# Designing a minibinder for a Microbacteriaceae response regulator

The binder covers a surface that runs from an alanine-rich helix near the target's N terminus, across a proline-rich loop, to a charged helical patch and a loop bearing a phenylalanine. The target is a response regulator transcription factor from Microbacteriaceae, and the sequence here may be just one domain of it. The binder is a helical protein of 94 residues.

Target sequence: MHAPAFSRRAREAIARLGPPTSPRSPLSPLSPREAEVAELVGAGMTNREVAHRLFLSERTVENHVSNILQRLGLPNRAAVAAWVSRQHPA

Starting binder: SIYRERFDRELIEIIFLADKFSGGDEELFERLVSNLIRIREVFYEGVKNEDFKEYVNDFMIYAKEKIKNEEQKKIYEEIKKAFELLIKINKESQ

Folding the sequences together gives this model.
Amino acid sequence: MHAPAFSRRAREAIARLGPPTSPRSPLSPLSPREAEVAELVGAGMTNREVAHRLFLSERTVENHVSNILQRLGLPNRAAVAAWVSRQHPA
Amino acid sequence: SIYRERFDRELIEIIFLADKFSGGDEELFERLVSNLIRIREVFYEGVKNEDFKEYVNDFMIYAKEKIKNEEQKKIYEEIKKAFELLIKINKESQ
């Protein structure tokens, strides 16, 4: 007997489509995706770690970091982490 | 809303396509599903169409890198068409 028209794992995945969650906080002027990446960079994650966390290719993460630098006018990755730190005052 | 119902209906089709695309690779399937759930959250948050497309593009790049055979390529193209409809739904919901 073959699986039903939809596999068990696909049906379980559909069941995970629950009610909407709360919106994440923006990091203007970054796009929502760029903000997700920037937060993880600010937490000290490598591009590989960010890619694993967000289920993206490493190339995609590299591109997002590059776009973040360009949009924020920052010279390097360490500057992104410093910038993110300033967005979260103690 | 009618847009959320239409979106979810089309997203479910993409989950089925991701299942076929992944085949016996359980880890790949889980990664694709996690990505799709995030895309749905983004739609529900009401982000502007340009930002929504960024999430779709990220998914498509990831999936394209996983293509190893002609069958997966055919399924990839079906997923691409389904996302074109999701982008349209998002634009109309603006």
């Amino acid at each position: 007997m073959h699986a039903p028209a939809f596999s068990r794992r696909a049906r379980e995945a559909i069941a995970r489509l629950g009610p909407p969650t709360s919106p994440r906080s923006p990091l203007s002027p970054l796009s929502p995706r760029e903000a997700e990446v920037a937060e993880l960079v600010g937490a000290g994650m490598t591009n590989r770690e960010v890619a694993h966390r967000l289920f993206l290719s490493e190339r995609t993460v590299e591109n997002h970091v590059s776009n973040i630098l360009q949009r924020l006018g920052l010279p390097n990755r360490a500057a992104v982490a410093a910038w993110v730190s300033r967005q979260h005052p103690a | 809303s009618i847009y959320r119902e239409r979106f979810d209906r089309e997203l479910i089709e993409i989950i089925f396509l991701a299942d076929k695309f992944s085949g016996g690779d359980e880890e790949l399937f889980e990664r694709l599903v996690s990505n799709l759930i995030r895309i749905r959250e983004v739609f529900y948050e009401g982000v502007k169409n340009e930002d929504f497309k960024e999430y779709v593009n990220d998914f498509m790049i990831y999936a394209k890198e996983k293509i190893k055979n002609e069958e997966q390529k055919k399924i990839y193209e079906e997923i691409k068409k389904a996302f074109e409809l999701l982008i349209k739904i998002n634009k109309e919901s603006q």

All structures and effects on binding described here come from computational prediction, and none is measured. Each variant is built on and compared with the parent sequence, meaning the best design up to that point.

## 1. E54Q + Y55K

In binder helix 3, Glu54 hydrogen-bonds to target Ser31, while Tyr55 lies against target Pro32, Arg33 and Glu36, hydrogen-bonding to the last two. The variant is predicted to bind far worse and is dropped. The binder has no reliable placement, so contacts cannot explain the loss, though a lysine beside target Arg33 may be repelled.

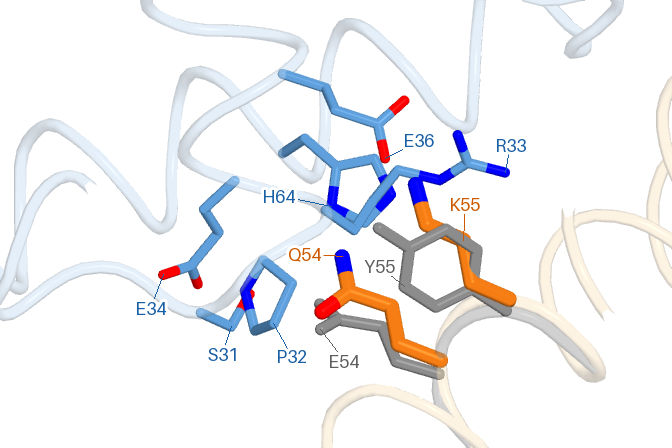
E54Q + Y55K overlaid on the parent pose near target Ser31, Pro32, Arg33, Glu34, Glu36 and His64, with old side chains gray, new ones orange and target residues blue. The close-ups each come from a single predicted structure, whose polar contacts are dashed; some don't hold up in repeat predictions, and the text doesn't count them.

## 2. R31K + E65F

Binder Arg31, in helix 2, rests on target Phe55, and Glu65, in helix 3, grazes target Ser57 and Arg59. Together the changes are predicted to be very harmful. No dependable complex emerges to show whether the shorter positive side chain or the added aromatic ring is responsible.

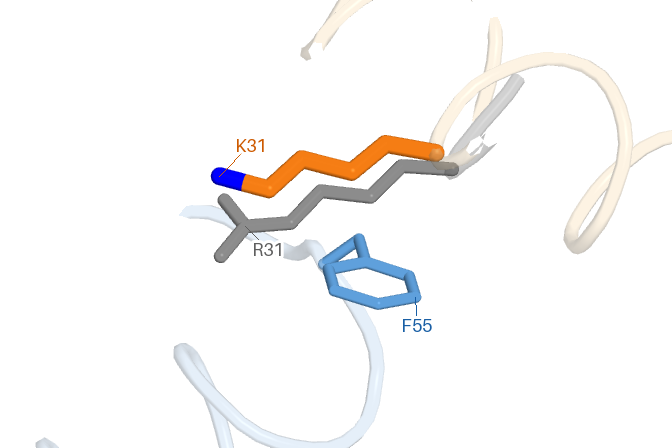
R31K beside target Phe55.

## 3. I37E + Y55F

Ile37 in binder helix 2 leans on target Arg16, and binder Tyr55 hydrogen-bonds to target Glu36 and the Arg33 backbone. Predicted binding is far worse, with no settled pose. Phenylalanine lacks the hydrogen-bonding hydroxyl, and glutamate puts charge on a nonpolar contact, so either could contribute.

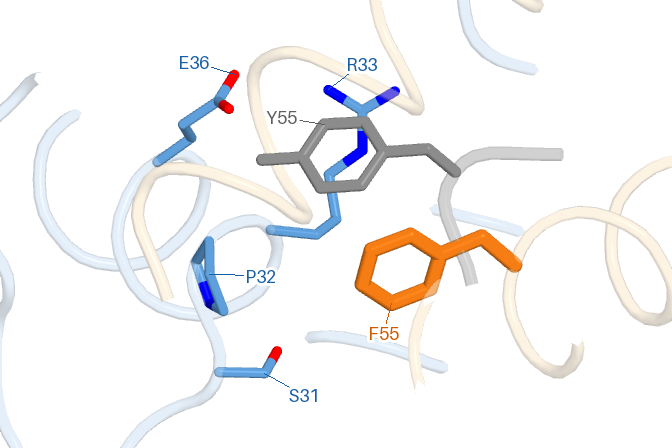
Y55F overlaid on the parent pose near target Ser31, Pro32, Arg33 and Glu36.

## 4. N35V + R40W

Both residues, in binder helix 2, hydrogen-bond to the target backbone: Asn35 at Phe55, and Arg40 at Gly18 while also touching Leu17. This pair is predicted to bind much worse.

Val35 touches target Phe55 and Trp40 spreads from target Leu17 to Pro20, but both hydrogen bonds disappear. Binder Ile15 also loses target Leu17. The bulky tryptophan may displace its neighbours, or valine may leave a backbone group without a partner.

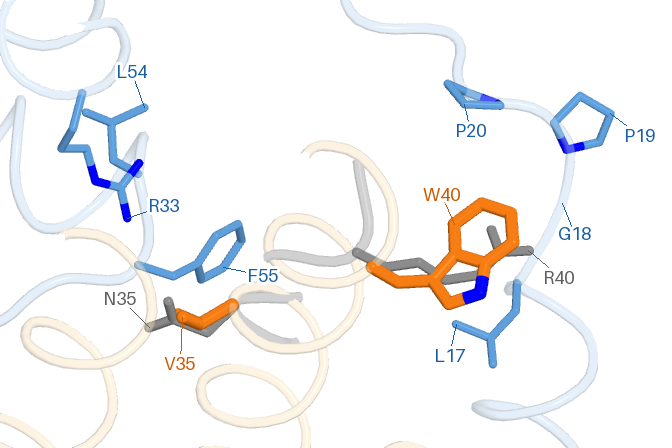
N35V + R40W with target Leu17 to Pro20, Arg33, Leu54 and Phe55.

## 5. S22D + D58I

Ser22 ends binder helix 1 and only brushes target Arg9. Asp58, in helix 3, forms a salt bridge with target Arg33, hydrogen-bonds to His64 and touches Leu56 and Thr60. The changes are predicted to be very harmful, leaving the pose uncertain. Losing the aspartate's polar partners is a plausible cause, although S22D may contribute.

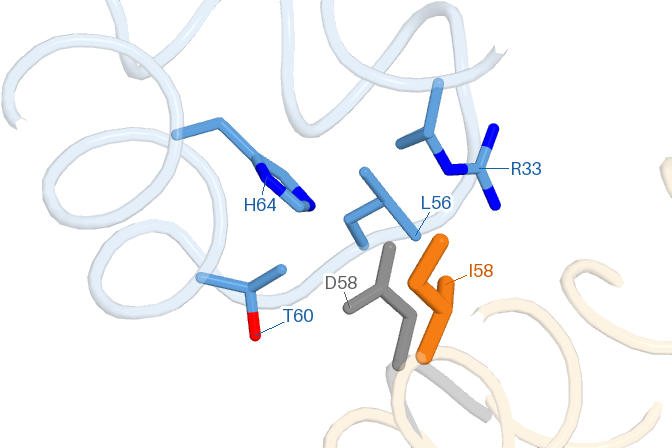
D58I overlaid on the parent pose near target Arg33, Leu56, Thr60 and His64.

## 6. D58W

Binder Asp58, the partner of target Arg33 and His64, now changes alone. The variant is predicted to bind far worse and finds no convincing pose. Taken with the isoleucine variant, this suggests that the site needs a small, negatively charged side chain.

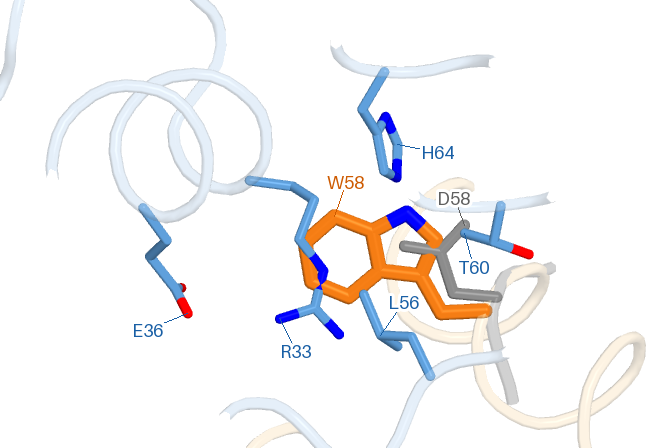
D58W overlaid on the parent pose near target Arg33, Glu36, Leu56, Thr60 and His64.

## 7. I37V + E54Q

Binder Ile37 contacts target Arg16. Binder Glu54 bonds to target Ser31, touches Arg33 and His64, and sits near the like-charged Glu34. The pair is predicted to be harmless but brings no gain, so the parent sequence stays.

Gln54 keeps the hydrogen bond and packing, while Val37 leaves target Arg16 and just reaches Leu17. The charge at binder position 54 seems dispensable, which points to Y55K as the likelier problem in variant 1.

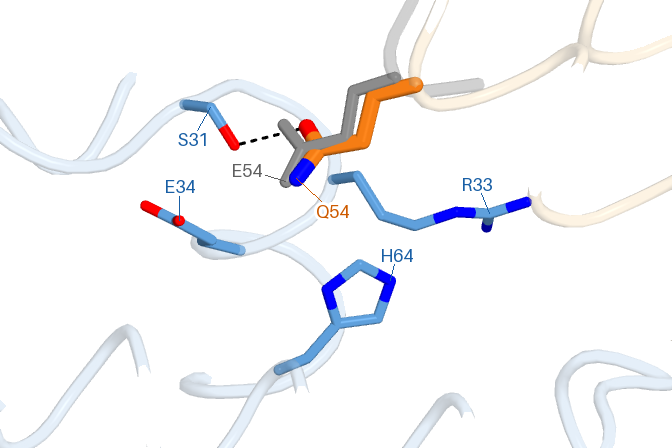
E54Q with target Ser31, Arg33, Glu34 and His64.

## 8. Y44F

Tyr44, late in binder helix 2, sits against target Pro20. Removing its hydroxyl is predicted to be very harmful, and no trustworthy pose remains. The contacts do not explain this, since phenylalanine keeps the ring that would cover the proline.

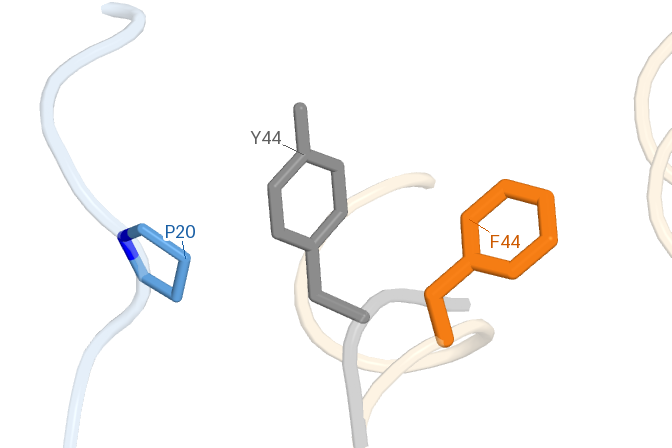
Y44F overlaid on the parent pose beside target Pro20.

## 9. Y62W

In binder helix 3, Tyr62 covers target Phe55 and Leu56. Predicted binding is essentially unchanged, and the change is not kept. Trp62 covers the same two residues, suggesting that either large aromatic side chain suits this hydrophobic loop.

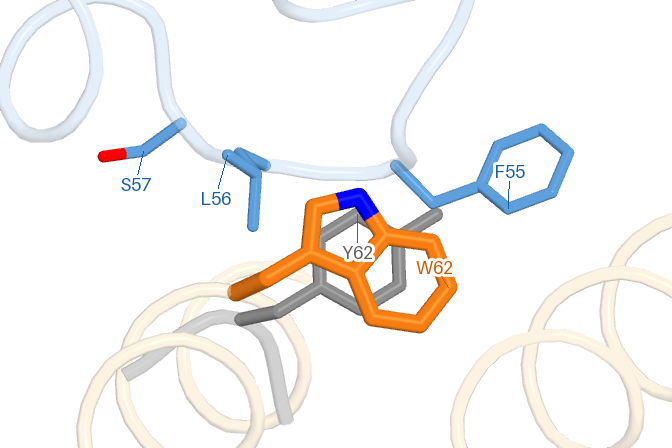
Y62W with target Phe55, Leu56 and Ser57.

## 10. F16Y + Y55S

Phe16 in binder helix 1 nestles against target Phe6, Ala10 and Ile14, while binder Tyr55 spans target Pro32, Arg33 and Glu36. The variant is predicted to bind worse.

Tyr16 keeps target Ala10 and Ile14 but loses Phe6, and Ser55 hardly reaches target Arg33. Serine is probably too short for this site, though the two changes cannot be separated.

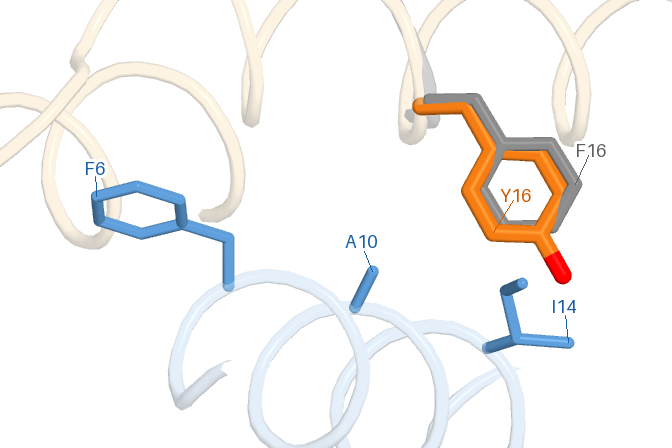
F16Y with target Phe6, Ala10 and Ile14.

## 11. K20L + Y55Q

Lys20 in binder helix 1 has no lasting target contact, whereas binder Tyr55 packs and hydrogen-bonds at target Arg33 and Glu36. This combination is predicted to bind better and becomes the parent sequence.

Gln55 touches and hydrogen-bonds to target Arg33, and binder Val42 picks up target Pro32. Glutamine may be long and polar enough to stand in for tyrosine. Leu20 makes no steady contact either, so any benefit from it is presumably indirect, perhaps through helix stability.

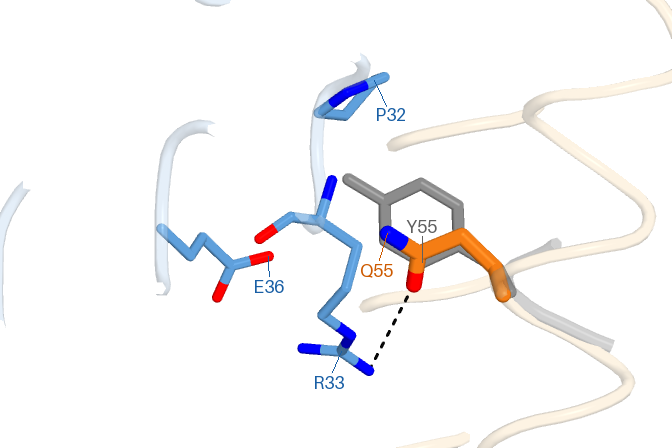
Y55Q with target Pro32, Arg33 and Glu36.

## 12. R31Q + Q55Y

Binder Arg31 lies on target Phe55, and binder Gln55 holds target Arg33. The changes are predicted to be helpful, and the new parent sequence differs from the start by K20L + R31Q.

Gln31 still touches target Phe55, the restored Tyr55 regains target Pro32 and Glu36, and binder Glu65 settles on target Ser57. Tyrosine's broader reach may explain the gain, but R31Q could share the credit.

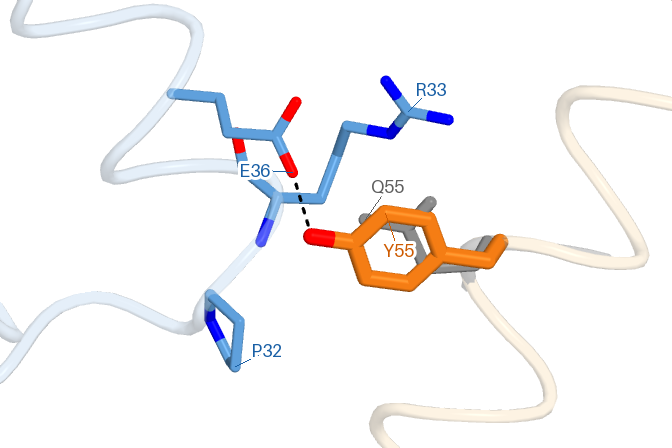
Q55Y with target Pro32, Arg33 and Glu36.

## 13. V33R + E65Q

Val33 in binder helix 2 meets target Ala13, and binder Glu65 meets target Ser57. The variant is predicted to bind far worse.

Binder Arg33 still touches target Ala13 but brings its positive charge near target Arg16, and binder Phe29 loses Ala13. Gln65 only skims target Ser57. Repulsion and crowding around the small alanine are likely contributors.

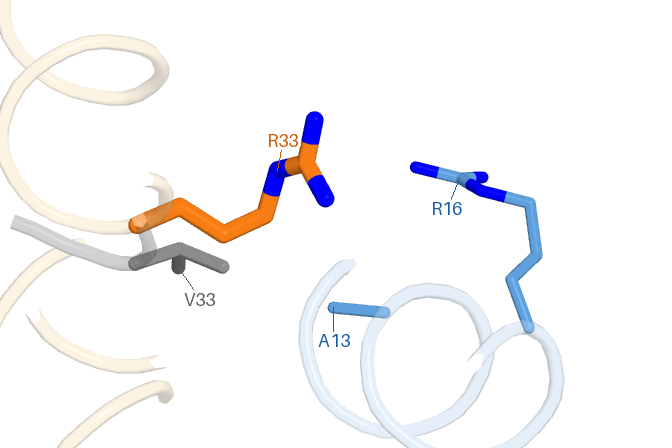
V33R with target Ala13 and Arg16.

## 14. F16L + N35D

In this parent sequence, Phe16 touches target Phe6 and Asn35 bonds to the backbone of target Phe55. The pair is predicted to be harmful.

Leu16 keeps its contact, while Asp35 trades the backbone bond for a salt bridge with target Arg33. Aspartate cannot donate a hydrogen bond as asparagine does, which may matter more than the new charge pair. The smaller leucine could also play a part.

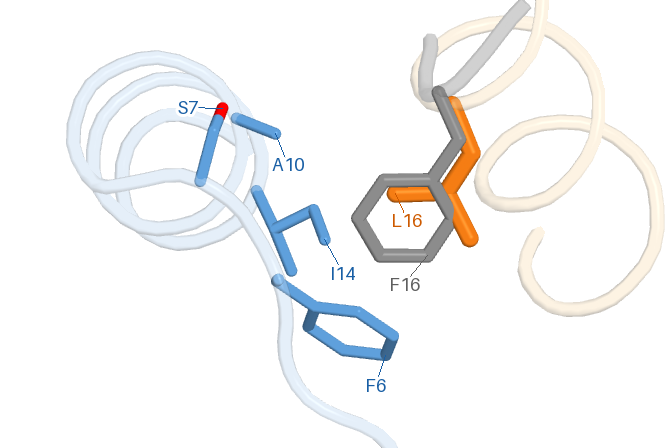
F16L with target Phe6, Ser7, Ala10 and Ile14.

## 15. R9F + Y62I

The binder's own Arg9, in helix 1, has no persistent target contact, and its Tyr62 covers target Phe55 and Leu56. Predicted binding falls sharply. Phe9 gains no steady contact, and Ile62 reaches only target Leu56. Since tryptophan is tolerated at position 62, the lost aromatic contact with target Phe55 is the likelier cause.

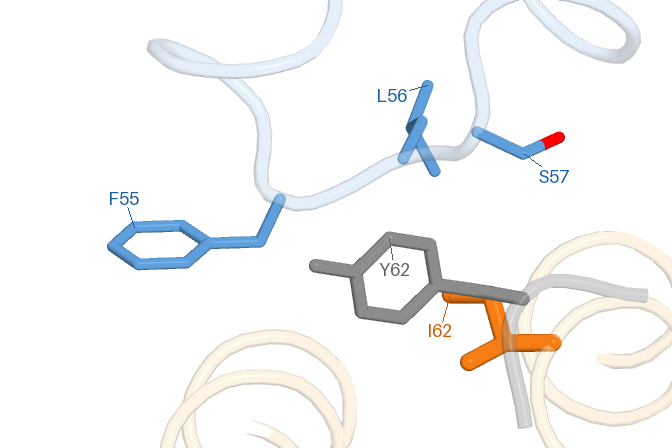
Y62I with target Phe55, Leu56 and Ser57.

## 16. F29D + N35M

In binder helix 2, Phe29 lies across target Arg9 and Ala13, and Asn35 bonds to the target Phe55 backbone. This variant is predicted to bind much worse.

Asp29 forms a salt bridge with target Arg9 but leaves Ala13, as does binder Val33. Binder Glu30 loses its salt bridge to target Arg16, and Met35 touches target Phe55 without a hydrogen bond. Again, a new charge pair apparently fails to repay the lost contacts.

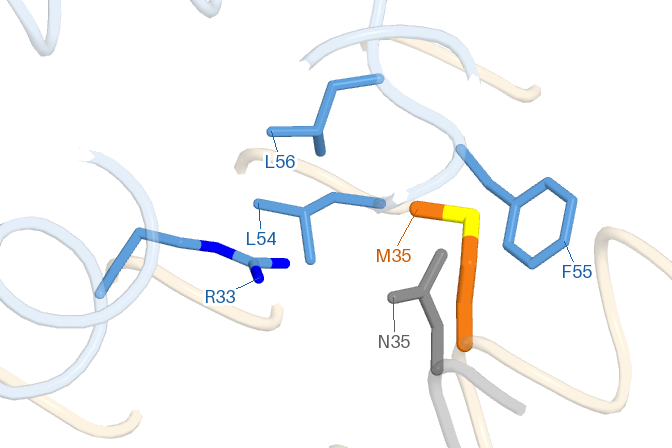
N35M with target Arg33, Leu54, Phe55 and Leu56.

## 17. R40H

Binder Arg40 rests on target Leu17 and bonds to the Gly18 backbone. Histidine is predicted to bind better, and this variant becomes the parent sequence.

His40 keeps target Leu17 without the backbone bond, while binder Asp19 and Gly23 regain backbone hydrogen bonds with target Arg9. A compact ring may seat the binder better than arginine or tryptophan does, although the local contacts alone do not explain the gain.

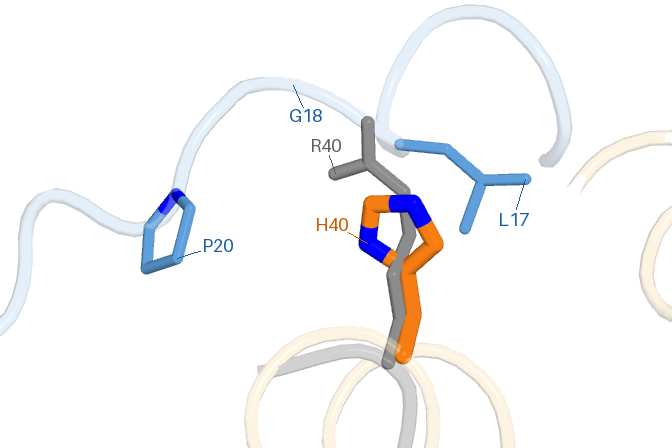
R40H with target Leu17, Gly18 and Pro20.

## 18. R38E

Arg38 in binder helix 2 forms a salt bridge with target Glu36 and lies against the like-charged target Arg24. Reversing its charge is predicted to be very harmful.

Glu38 bonds to target His64 instead, and binder Tyr55 loses its packing against target Glu36. The original salt bridge appears to outweigh any repulsion from Arg24.

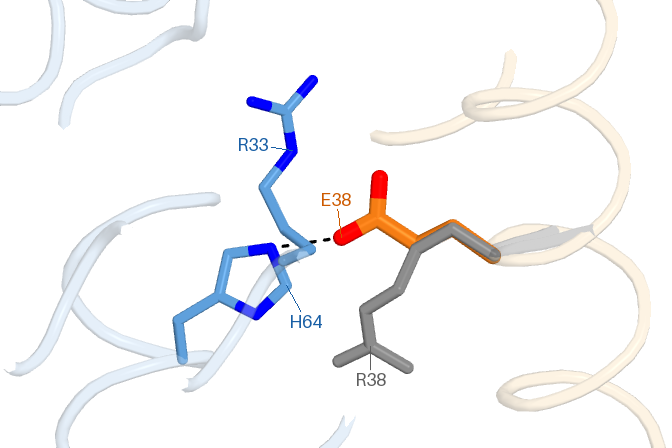
R38E near target Arg33 and His64, with the parent binder overlaid on the new pose.

## 19. I15V + R38M

Ile15 in binder helix 1 fits among target Ala10, Ile14 and Leu17, and binder Arg38 pairs with target Glu36. The variant is predicted to bind far worse, with no reliable pose. Methionine cannot form the salt bridge, a cause consistent with variant 18, but the shorter valine may also cost packing.

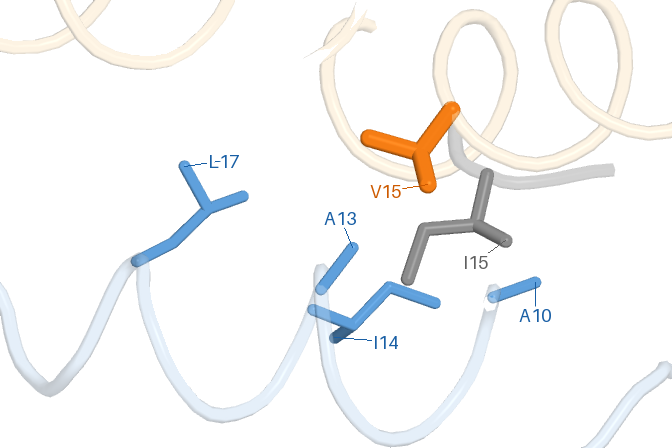
I15V with target Ala10, Ile14 and Leu17.

## The final design and what the target favors

The best design is variant 17, carrying K20L + R31Q + R40H. It is predicted to bind far better than the start, with a confidently modelled interface.

Final binder: SIYRERFDRELIEIIFLADLFSGGDEELFEQLVSNLIRIHEVFYEGVKNEDFKEYVNDFMIYAKEKIKNEEQKKIYEEIKKAFELLIKINKESQ

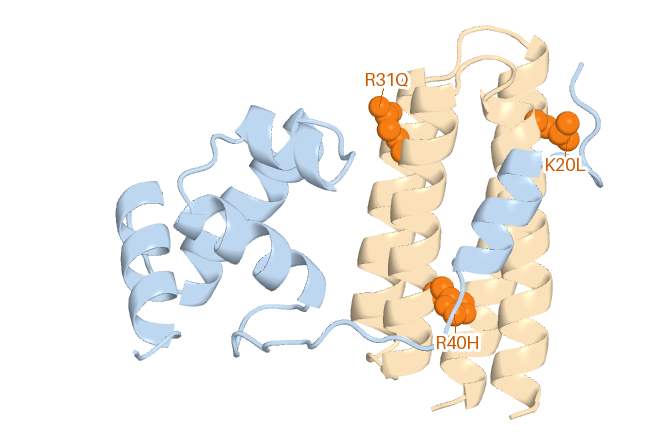
The final complex, with the target pale blue, the binder pale orange and side chains that differ from the start as orange spheres.

Along the target's first helix, the predictions favor a hydrophobic face: binder Ile15, Phe16, Phe29 and Val33 cover target Ala10, Ala13, Ile14 and Leu17. At its edge, acidic binder Asp19, Glu26 and Glu30 meet target Arg9 and Arg16. Toward the proline-rich loop, they favor histidine at binder position 40 and tyrosine at 44.

At the charged patch, the favored pairs are binder Arg38 with target Glu36 and binder Asp58 with target Arg33. Binder position 55 suits a long, neutral hydrogen-bonding side chain, tyrosine or glutamine. Around target Phe55, the predictions favor asparagine at binder position 35 and a large aromatic at 62. Binder Leu20 and Gln31 accompany gains, but neither is tested alone.

The predictions argue against bulk at binder position 58, negative charge at 38 and removing the hydroxyl at 44. Less directly, paired changes warn against positive charge at 33 or 55, and against trading hydrophobic packing or the Asn35 backbone bond for a new salt bridge.